# Designing a minibinder for an Eggerthellaceae HEAT repeat protein

The target is a HEAT repeat domain-containing protein from Eggerthellaceae, possibly a single domain of it.

Target sequence: MEEITKSGVRALVEAGDERALLALFDEDPSRVRRYLTRLTRAADDACRARAVVCFRTLSRERSAHMPEFFLEIVRRSLWEMNEEGGNVAWSAPEVAGAVIAGSPVRYGGFFSYLFHAAVDEPSFQPSLLAAFELVSAADPSLTRPFEEQARALREAL

Starting minibinder: MPDAKKIVAEVKANLRKGKNLPVYAATPNNQYAIHVRKRGDKLVLALSVLNEDDDVQQYELAEASTVAELAEEVEKNEDEIVSLLEEIFAAD

In silico complex, binder last:
């Protein structure tokens, strides 16, 4: 049985090999989730963006089978935004946004909580805008109530 | 090894433009973000360090009331901030 490693997950993310990543996810969902989350915090812009897209793919392809797993990702991301010292989880809005965007019918109810948790915190604002774009592309009805605030934030950044 | 002087220069440039854009870095075992956070009525420029065990440590680099004043504080303390970043990057 092949051990799933941080470098192995990074290589699949950078290559865009979503099929191989899903296979690793099916072997050990928690480990792949942990390593993928770490990549959403990487120094390389392209790596971060690809890792976020990978969360969307995992949610789209597996949330029907494992709804509680992805629900927990959203809940943890929201908790990280509200906990004292939570600013250290600088990608939490994008992670939650990607899970919502991958399964908007299932998780869309969390978007309003995500937006309100992040909008007034400078450290989360760039990540929130990225999450907003992902969710808007998937289901504009979820982001419509917040469009003016998002425009104002975009202009300020 | 990340270039601390270049990172601080990029942070200053972003703040002078009024932008809250994080600057990222990495060493073999750690991920870093230099970003603005809110603390009461103040803005804090912080360095967050994510280690191999997903634990995060945060250092305060500067504090001010506005983004423009924060840029001035970074300029004033630039050598000290660069030295701290160099020490933290080298510790990995």
């Amino acid at each position: 049985m092949e051990e799933i490693t941080k470098s192995g997950v990074r290589a699949l993310v950078e290559a865009g090999d979503e099929r191989a990543l899903l296979a690793l996810f099916d072997e050990d969902p928690s480990r792949v989730r942990r390593y993928l989350t770490r990549l959403t915090r990487a120094a390389d812009d392209a790596c971060r963006a690809r890792a976020v897209v990978c969360f969307r793919t995992l949610s789209r392809e597996r949330s029907a089978h494992m709804p509680e797993f992805f629900l927990e990702i959203v809940r943890r991301s929201l908790w990280e935004m509200n906990e004292e010292g939570g600013n250290v989880a600088w990608s939490a809005p994008e992670v939650a946004g990607a899970v919502i965007a991958g399964s908007p019918v299932r998780y869309g109810g969390f978007f309003s909580y995500l937006f309100h948790a992040a909008v007034d915190e400078p450290s989360f604002q760039p990540s929130l805008l990225a999450a907003f774009e992902l969710v808007s592309a998937a289901d504009p009805s979820l982001t419509r109530p917040f469009e003016e605030q998002a425009r104002a934030l975009r202009e300020a950044l | 090894m990340p270039d601390a002087k270049k990172i601080v220069a990029e942070v200053k440039a972003n703040l002078r433009k009024g932008k809250n854009l994080p600057v990222y870095a990495a060493t073999p075992n750690n991920q870093y973000a230099i970003h603005v956070r809110k603390r009461g009525d103040k803005l804090v420029l912080a360095l967050s360090v994510l280690n191999e065990d997903d634990d995060v440590q945060q250092y305060e680099l500067a504090e001010a009331s506005t983004v423009a004043e924060l840029a001035e504080e970074v300029e004033k303390n630039e050598d000290e901030i660069v030295s701290l970043l160099e020490e933290i990057f080298a510790a990995d």

All structures and changes in binding described here come from computation, not experiment.

## The second strand and its surroundings

The binder's K38, on its second strand, rests against target P122 and hydrogen-bonds through its backbone to E121. What does K38E do? It is predicted to impair binding severely. The glutamate still touches P122 but loses the hydrogen bond, and its charge is probably repelled by the target's D120 and E121.

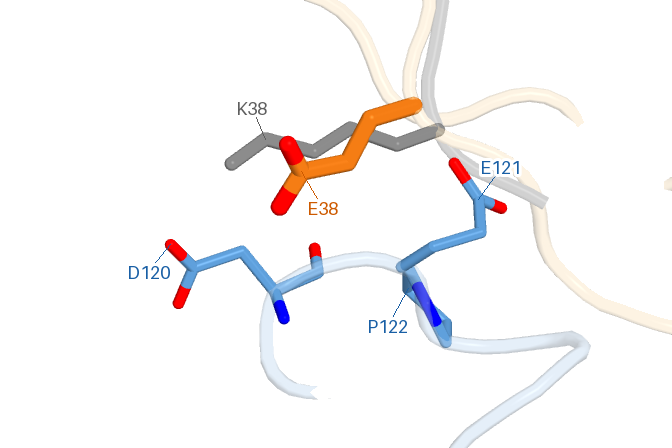
K38E near target D120, E121 and P122, with the old side chain gray, the new one orange and target residues blue. In every panel, a dashed line is a polar contact in that particular model; the text goes by what most predictions agree on, which may be fewer bonds.

Binder D54, on the fourth strand, forms salt bridges with target R34 and R38, while L43, on the third, has no lasting contact. How does a design with D54E and L43K fare? The modelled interaction gets much weaker. E54 pairs with target R33 instead, and K43 stays off the interface. The longer acid may fit the original arginines poorly, though either swap could be responsible.

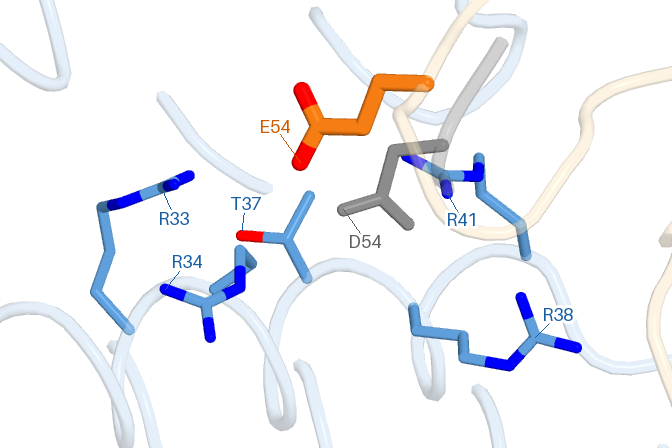
D54E among target R33, R34, R38 and R41.

On the second strand, binder H35 lies against target S123. What follows from H35Y? The swap is computed to be strongly unfavorable. Tyrosine still meets S123, but binder D54 loses its salt bridge to target R34, so the larger ring may shift how the binder sits.

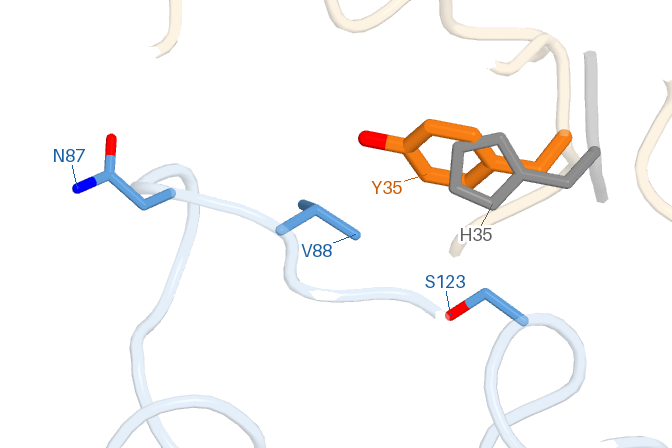
H35Y beside target N87, V88 and S123.

Binder L43 has no steady partner on the target, so does L43F matter? It is predicted to be tolerated, with no real gain. Phenylalanine finds no partner either, and the starting design remains the current lead.

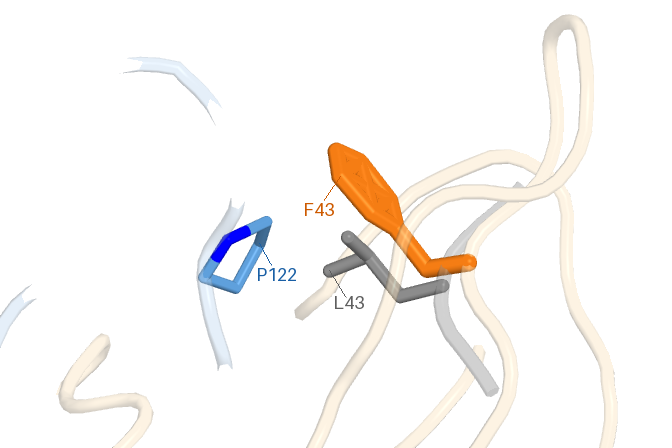
L43F with target P122.

## Around the target's R38 and R41

Binder N30, early in the second strand, also lacks a steady contact. What about N30T? This design is predicted to be very damaging. Threonine only grazes target R38, and the bridge from binder D54 to target R34 disappears. These small changes do not readily explain so large a loss.

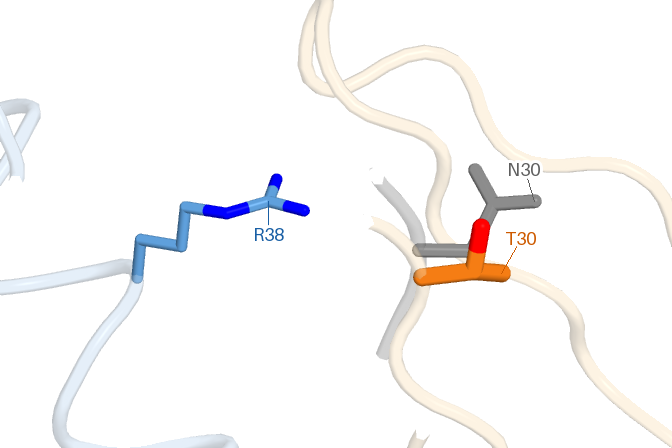
N30T near target R38.

On the third strand, binder L50 leans on target R41. How does L50M compare? The modelled interaction gets stronger, and this design becomes the current lead. Methionine reaches target W90 as well as R41, while binder Q31 gains hydrogen bonds to R41 and the R38 backbone. A flexible, unbranched chain seems to suit the space, even though binder contacts with target K6 and R34 are lost.

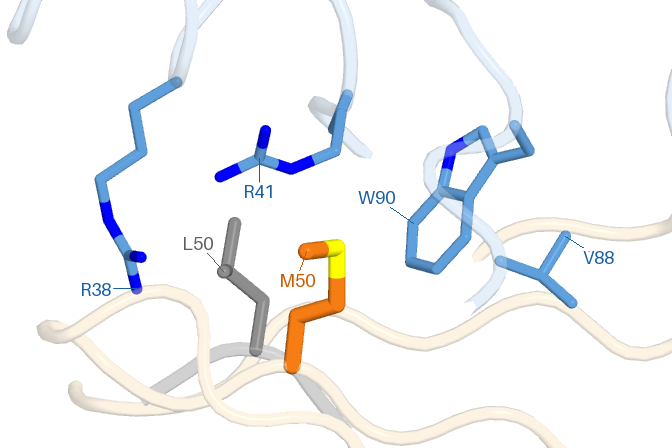
L50M among target R38, R41, V88 and W90.

Binder M50 now touches target R41 and W90, and the backbone of binder loop residue N29 bonds to target R38. What happens with M50E and N29W together? Predicted binding hardly changes, so the current lead stays. W29 keeps the backbone bond, while E50 trades W90 for salt bridges with R38 and R41. Charge pairing may make up for lost packing, including that of binder Q31.

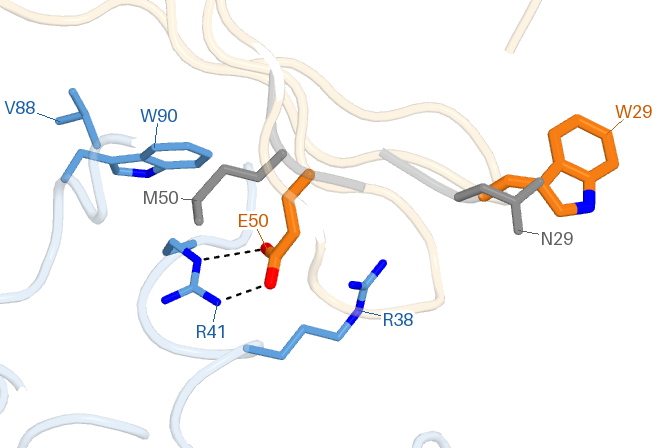
M50E and N29W with target R38, R41, V88 and W90.

## The loop facing P122 and L157

Binder L21 nestles against L157, the target's last residue. What is the effect of L21F? It is computed to be highly unfavorable. The ring contacts target P126 instead of L157, and binder R37 loses a salt bridge to target E121. Phenylalanine may be too bulky to sit where leucine does.

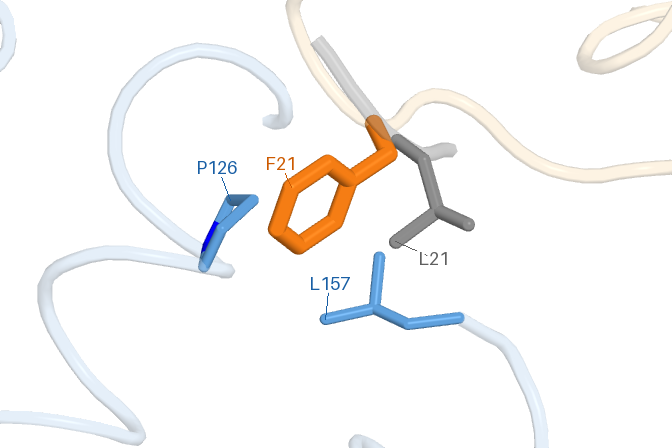
L21F with target P126 and L157.

Next door, binder N20 touches target P122 and L157 and hydrogen-bonds to the P122 backbone. Where does N20Y lead? It is predicted to improve binding and joins L50M in the current lead. Tyrosine keeps only the packing on P122, and the bridge from binder R37 to target E121 goes too. Aromatic rings often stack well on proline, a plausible reason for a gain that the contacts alone do not explain.

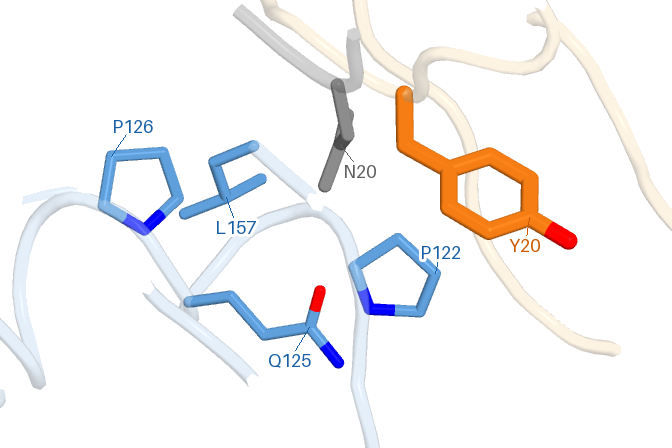
N20Y near target P122, Q125, P126 and L157.

## The patch between R41 and W90

Binder Q31 lies against target R38, R41 and W90 and hydrogen-bonds to both arginines, while M50 touches target R41, A89 and W90. How do Q31I and M50L perform together? The pair is predicted to impair binding greatly. Isoleucine keeps the packing but cannot supply glutamine's side-chain hydrogen bonds, and leucine reaches only R41. Both losses may contribute.

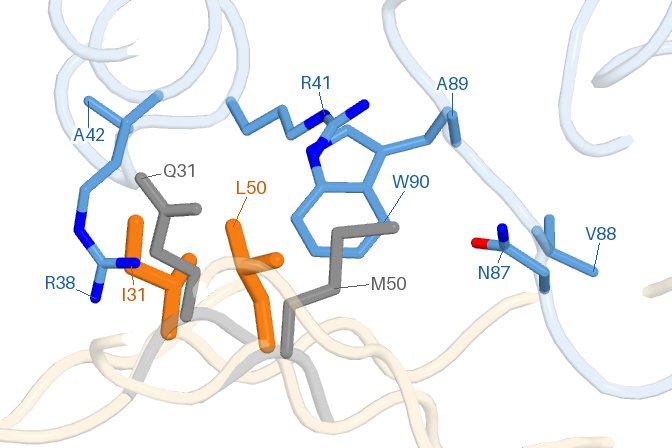
Q31I and M50L amid target R38, R41, A89 and W90.

What if M50L, at that same spot by target R41, A89 and W90, comes with Q57N, at a fourth-strand position with no steady contact? The combination is predicted to be tolerated, and the current lead is unchanged. L50 touches target R38 and R41, and N57 stays clear. Binder Q31 moves its hydrogen bonding to the target's A43 backbone and D54 regains target R34, perhaps balancing the lost packing.

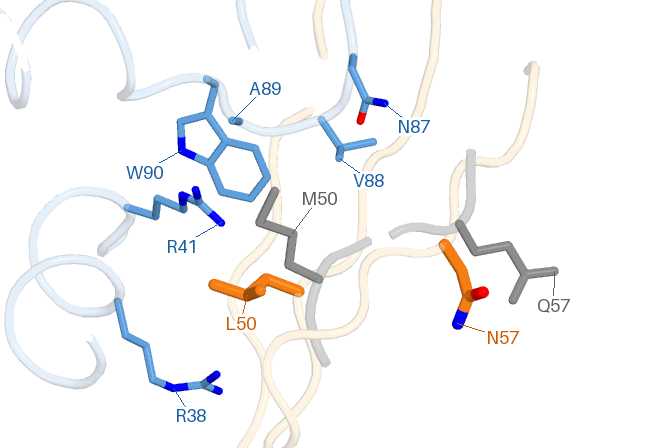
M50L and Q57N with target R38, R41, A89 and W90.

And what of M50L alone, replacing the methionine that spans target R41, A89 and W90? The modelled interaction gets weaker. Leucine touches only R41, and binder Q31 loses its hydrogen bonds to the arginines, which supports the value of methionine's reach. By comparison, Q31I appears to deepen the loss and Q57N to offset it, the latter for no clear reason.

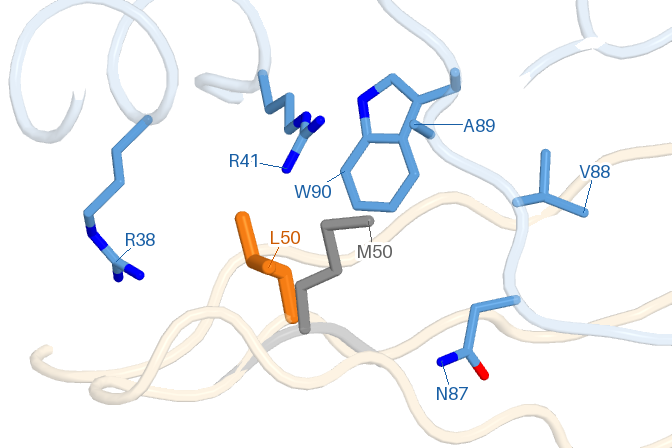
M50L among target R38, R41, A89 and W90.

## Along the target's G86 to W90 loop

On the fourth strand, binder V56 touches target N87, and Q58 just brushes V88. What do V56I and Q58S bring? Together they are predicted to be advantageous, and both enter the current lead. Isoleucine covers target N87, V88 and A89, while serine hydrogen-bonds to the G86 and V88 backbones and, through its own backbone, to N87. The strand probably fits the loop more snugly, but neither swap can take sole credit.

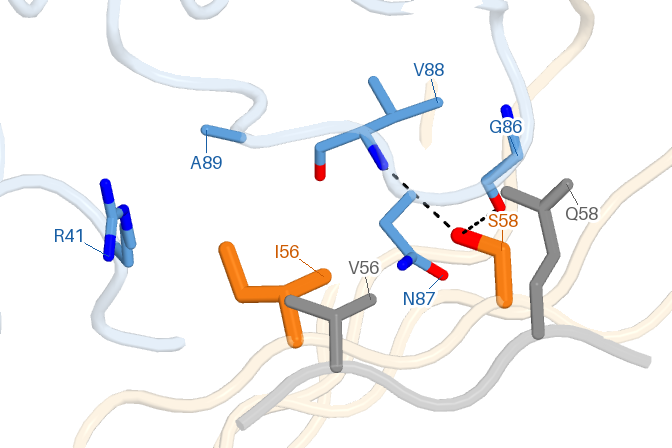
V56I and Q58S along target G86, N87, V88 and A89.

Binder S58 now bonds to target G86, N87 and V88. What does S58A change? The computed outcome is about the same, and serine is kept. Alanine loses those bonds and simply rests on G86, suggesting that small size matters more than the hydroxyl.

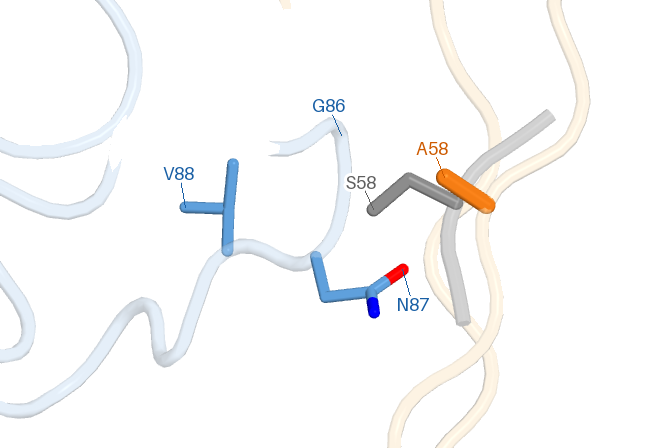
S58A beside target G86, N87 and V88.

The backbone of binder loop residue E52 bonds to target K6 and R34, and I56 covers target N87 to A89. How does E52D with I56V turn out? This design is computed to be unfavorable. Aspartate keeps the backbone bonds and adds salt bridges to target K6 and R38, while valine loses N87. Reduced packing may outweigh the new charge pairs, though the two effects are not separated.

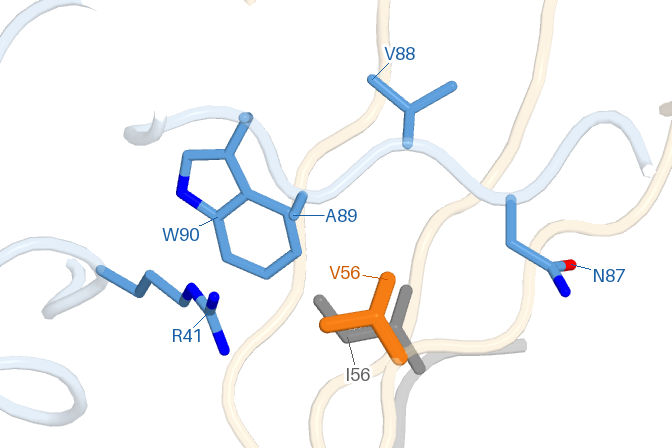
I56V against target N87, V88 and A89.

On the second strand, binder A33 sits against target W90. What comes of A33R? Predicted binding stays level, and the swap is not carried forward. Arginine keeps W90 and bonds to the target's S123 backbone, but binder Y24 loses its own contact with W90, so the changes may cancel.

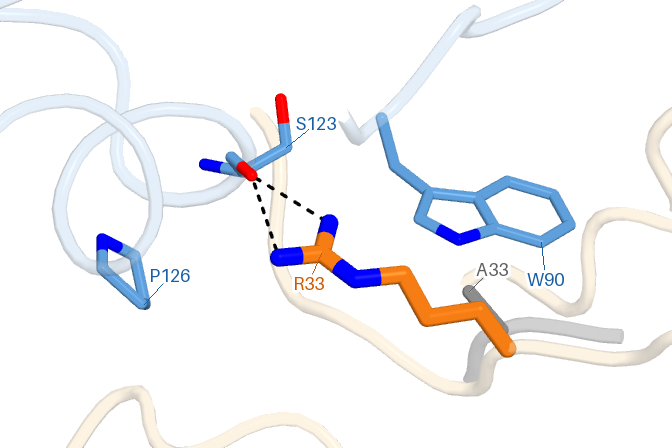
A33R near target W90, S123 and P126.

Binder N29 now only skims target R38, while S58 bonds to target G86, N87 and V88. What results from N29E with S58Q? The design is predicted to impair binding. E29 forms no salt bridge with R38, Q58 merely touches V88, and binder I56 loses target N87. Glutamine may hold the strand away from the loop, although N29E could share the blame.

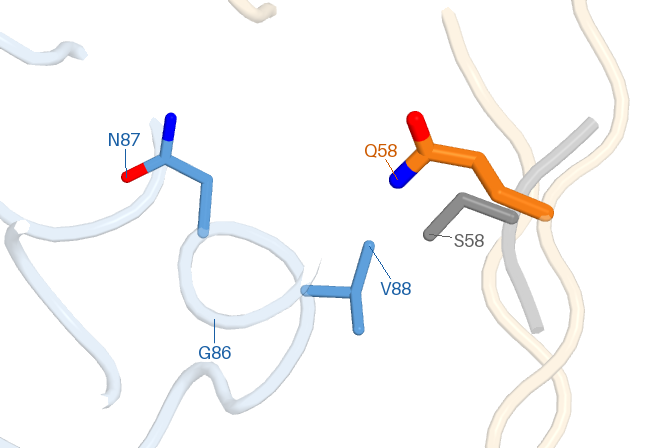
S58Q beside target G86, N87 and V88.

## What the target wants

The best design carries N20Y, L50M, V56I and Q58S, and is predicted to bind far better than the start, with a confidently modelled interface.

Final sequence: MPDAKKIVAEVKANLRKGKYLPVYAATPNNQYAIHVRKRGDKLVLALSVMNEDDDIQSYELAEASTVAELAEEVEKNEDEIVSLLEEIFAAD

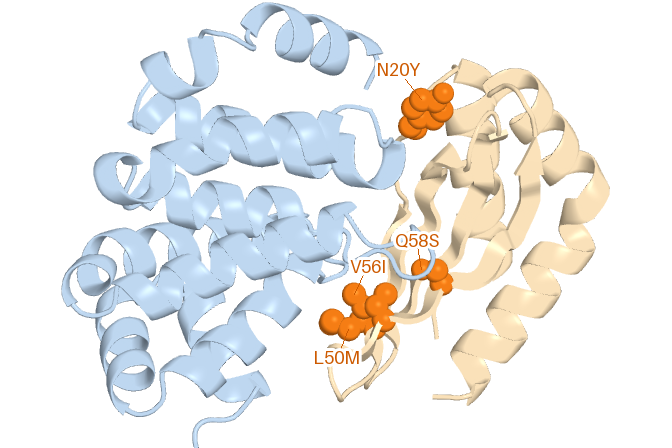
The final complex, with the target pale blue, the binder pale orange and side chains that differ from the start as orange spheres.

Near target P122, S123 and L157, the predictions favor a binder with tyrosine at 20, leucine at 21, histidine at 35 and lysine at 38. Binder V36 pairs its backbone with S123, and Y24, A33 and S48 lie against target W90, though these are largely unexplored by swaps.

Facing target R34, R38 and R41, they favor flexible methionine at binder position 50, hydrogen-bonding glutamine at 31 and, less certainly, short acidic aspartate at 54. Along target G86 to A89, they favor isoleucine at 56 combined with a small residue, serine or alanine, at 58.

The predictions argue against an acid at binder position 38, larger rings at 21 or 35, and threonine at 30. Added salt bridges or hydrogen bonds bring no computed gain in the designs where nearby packing is lost.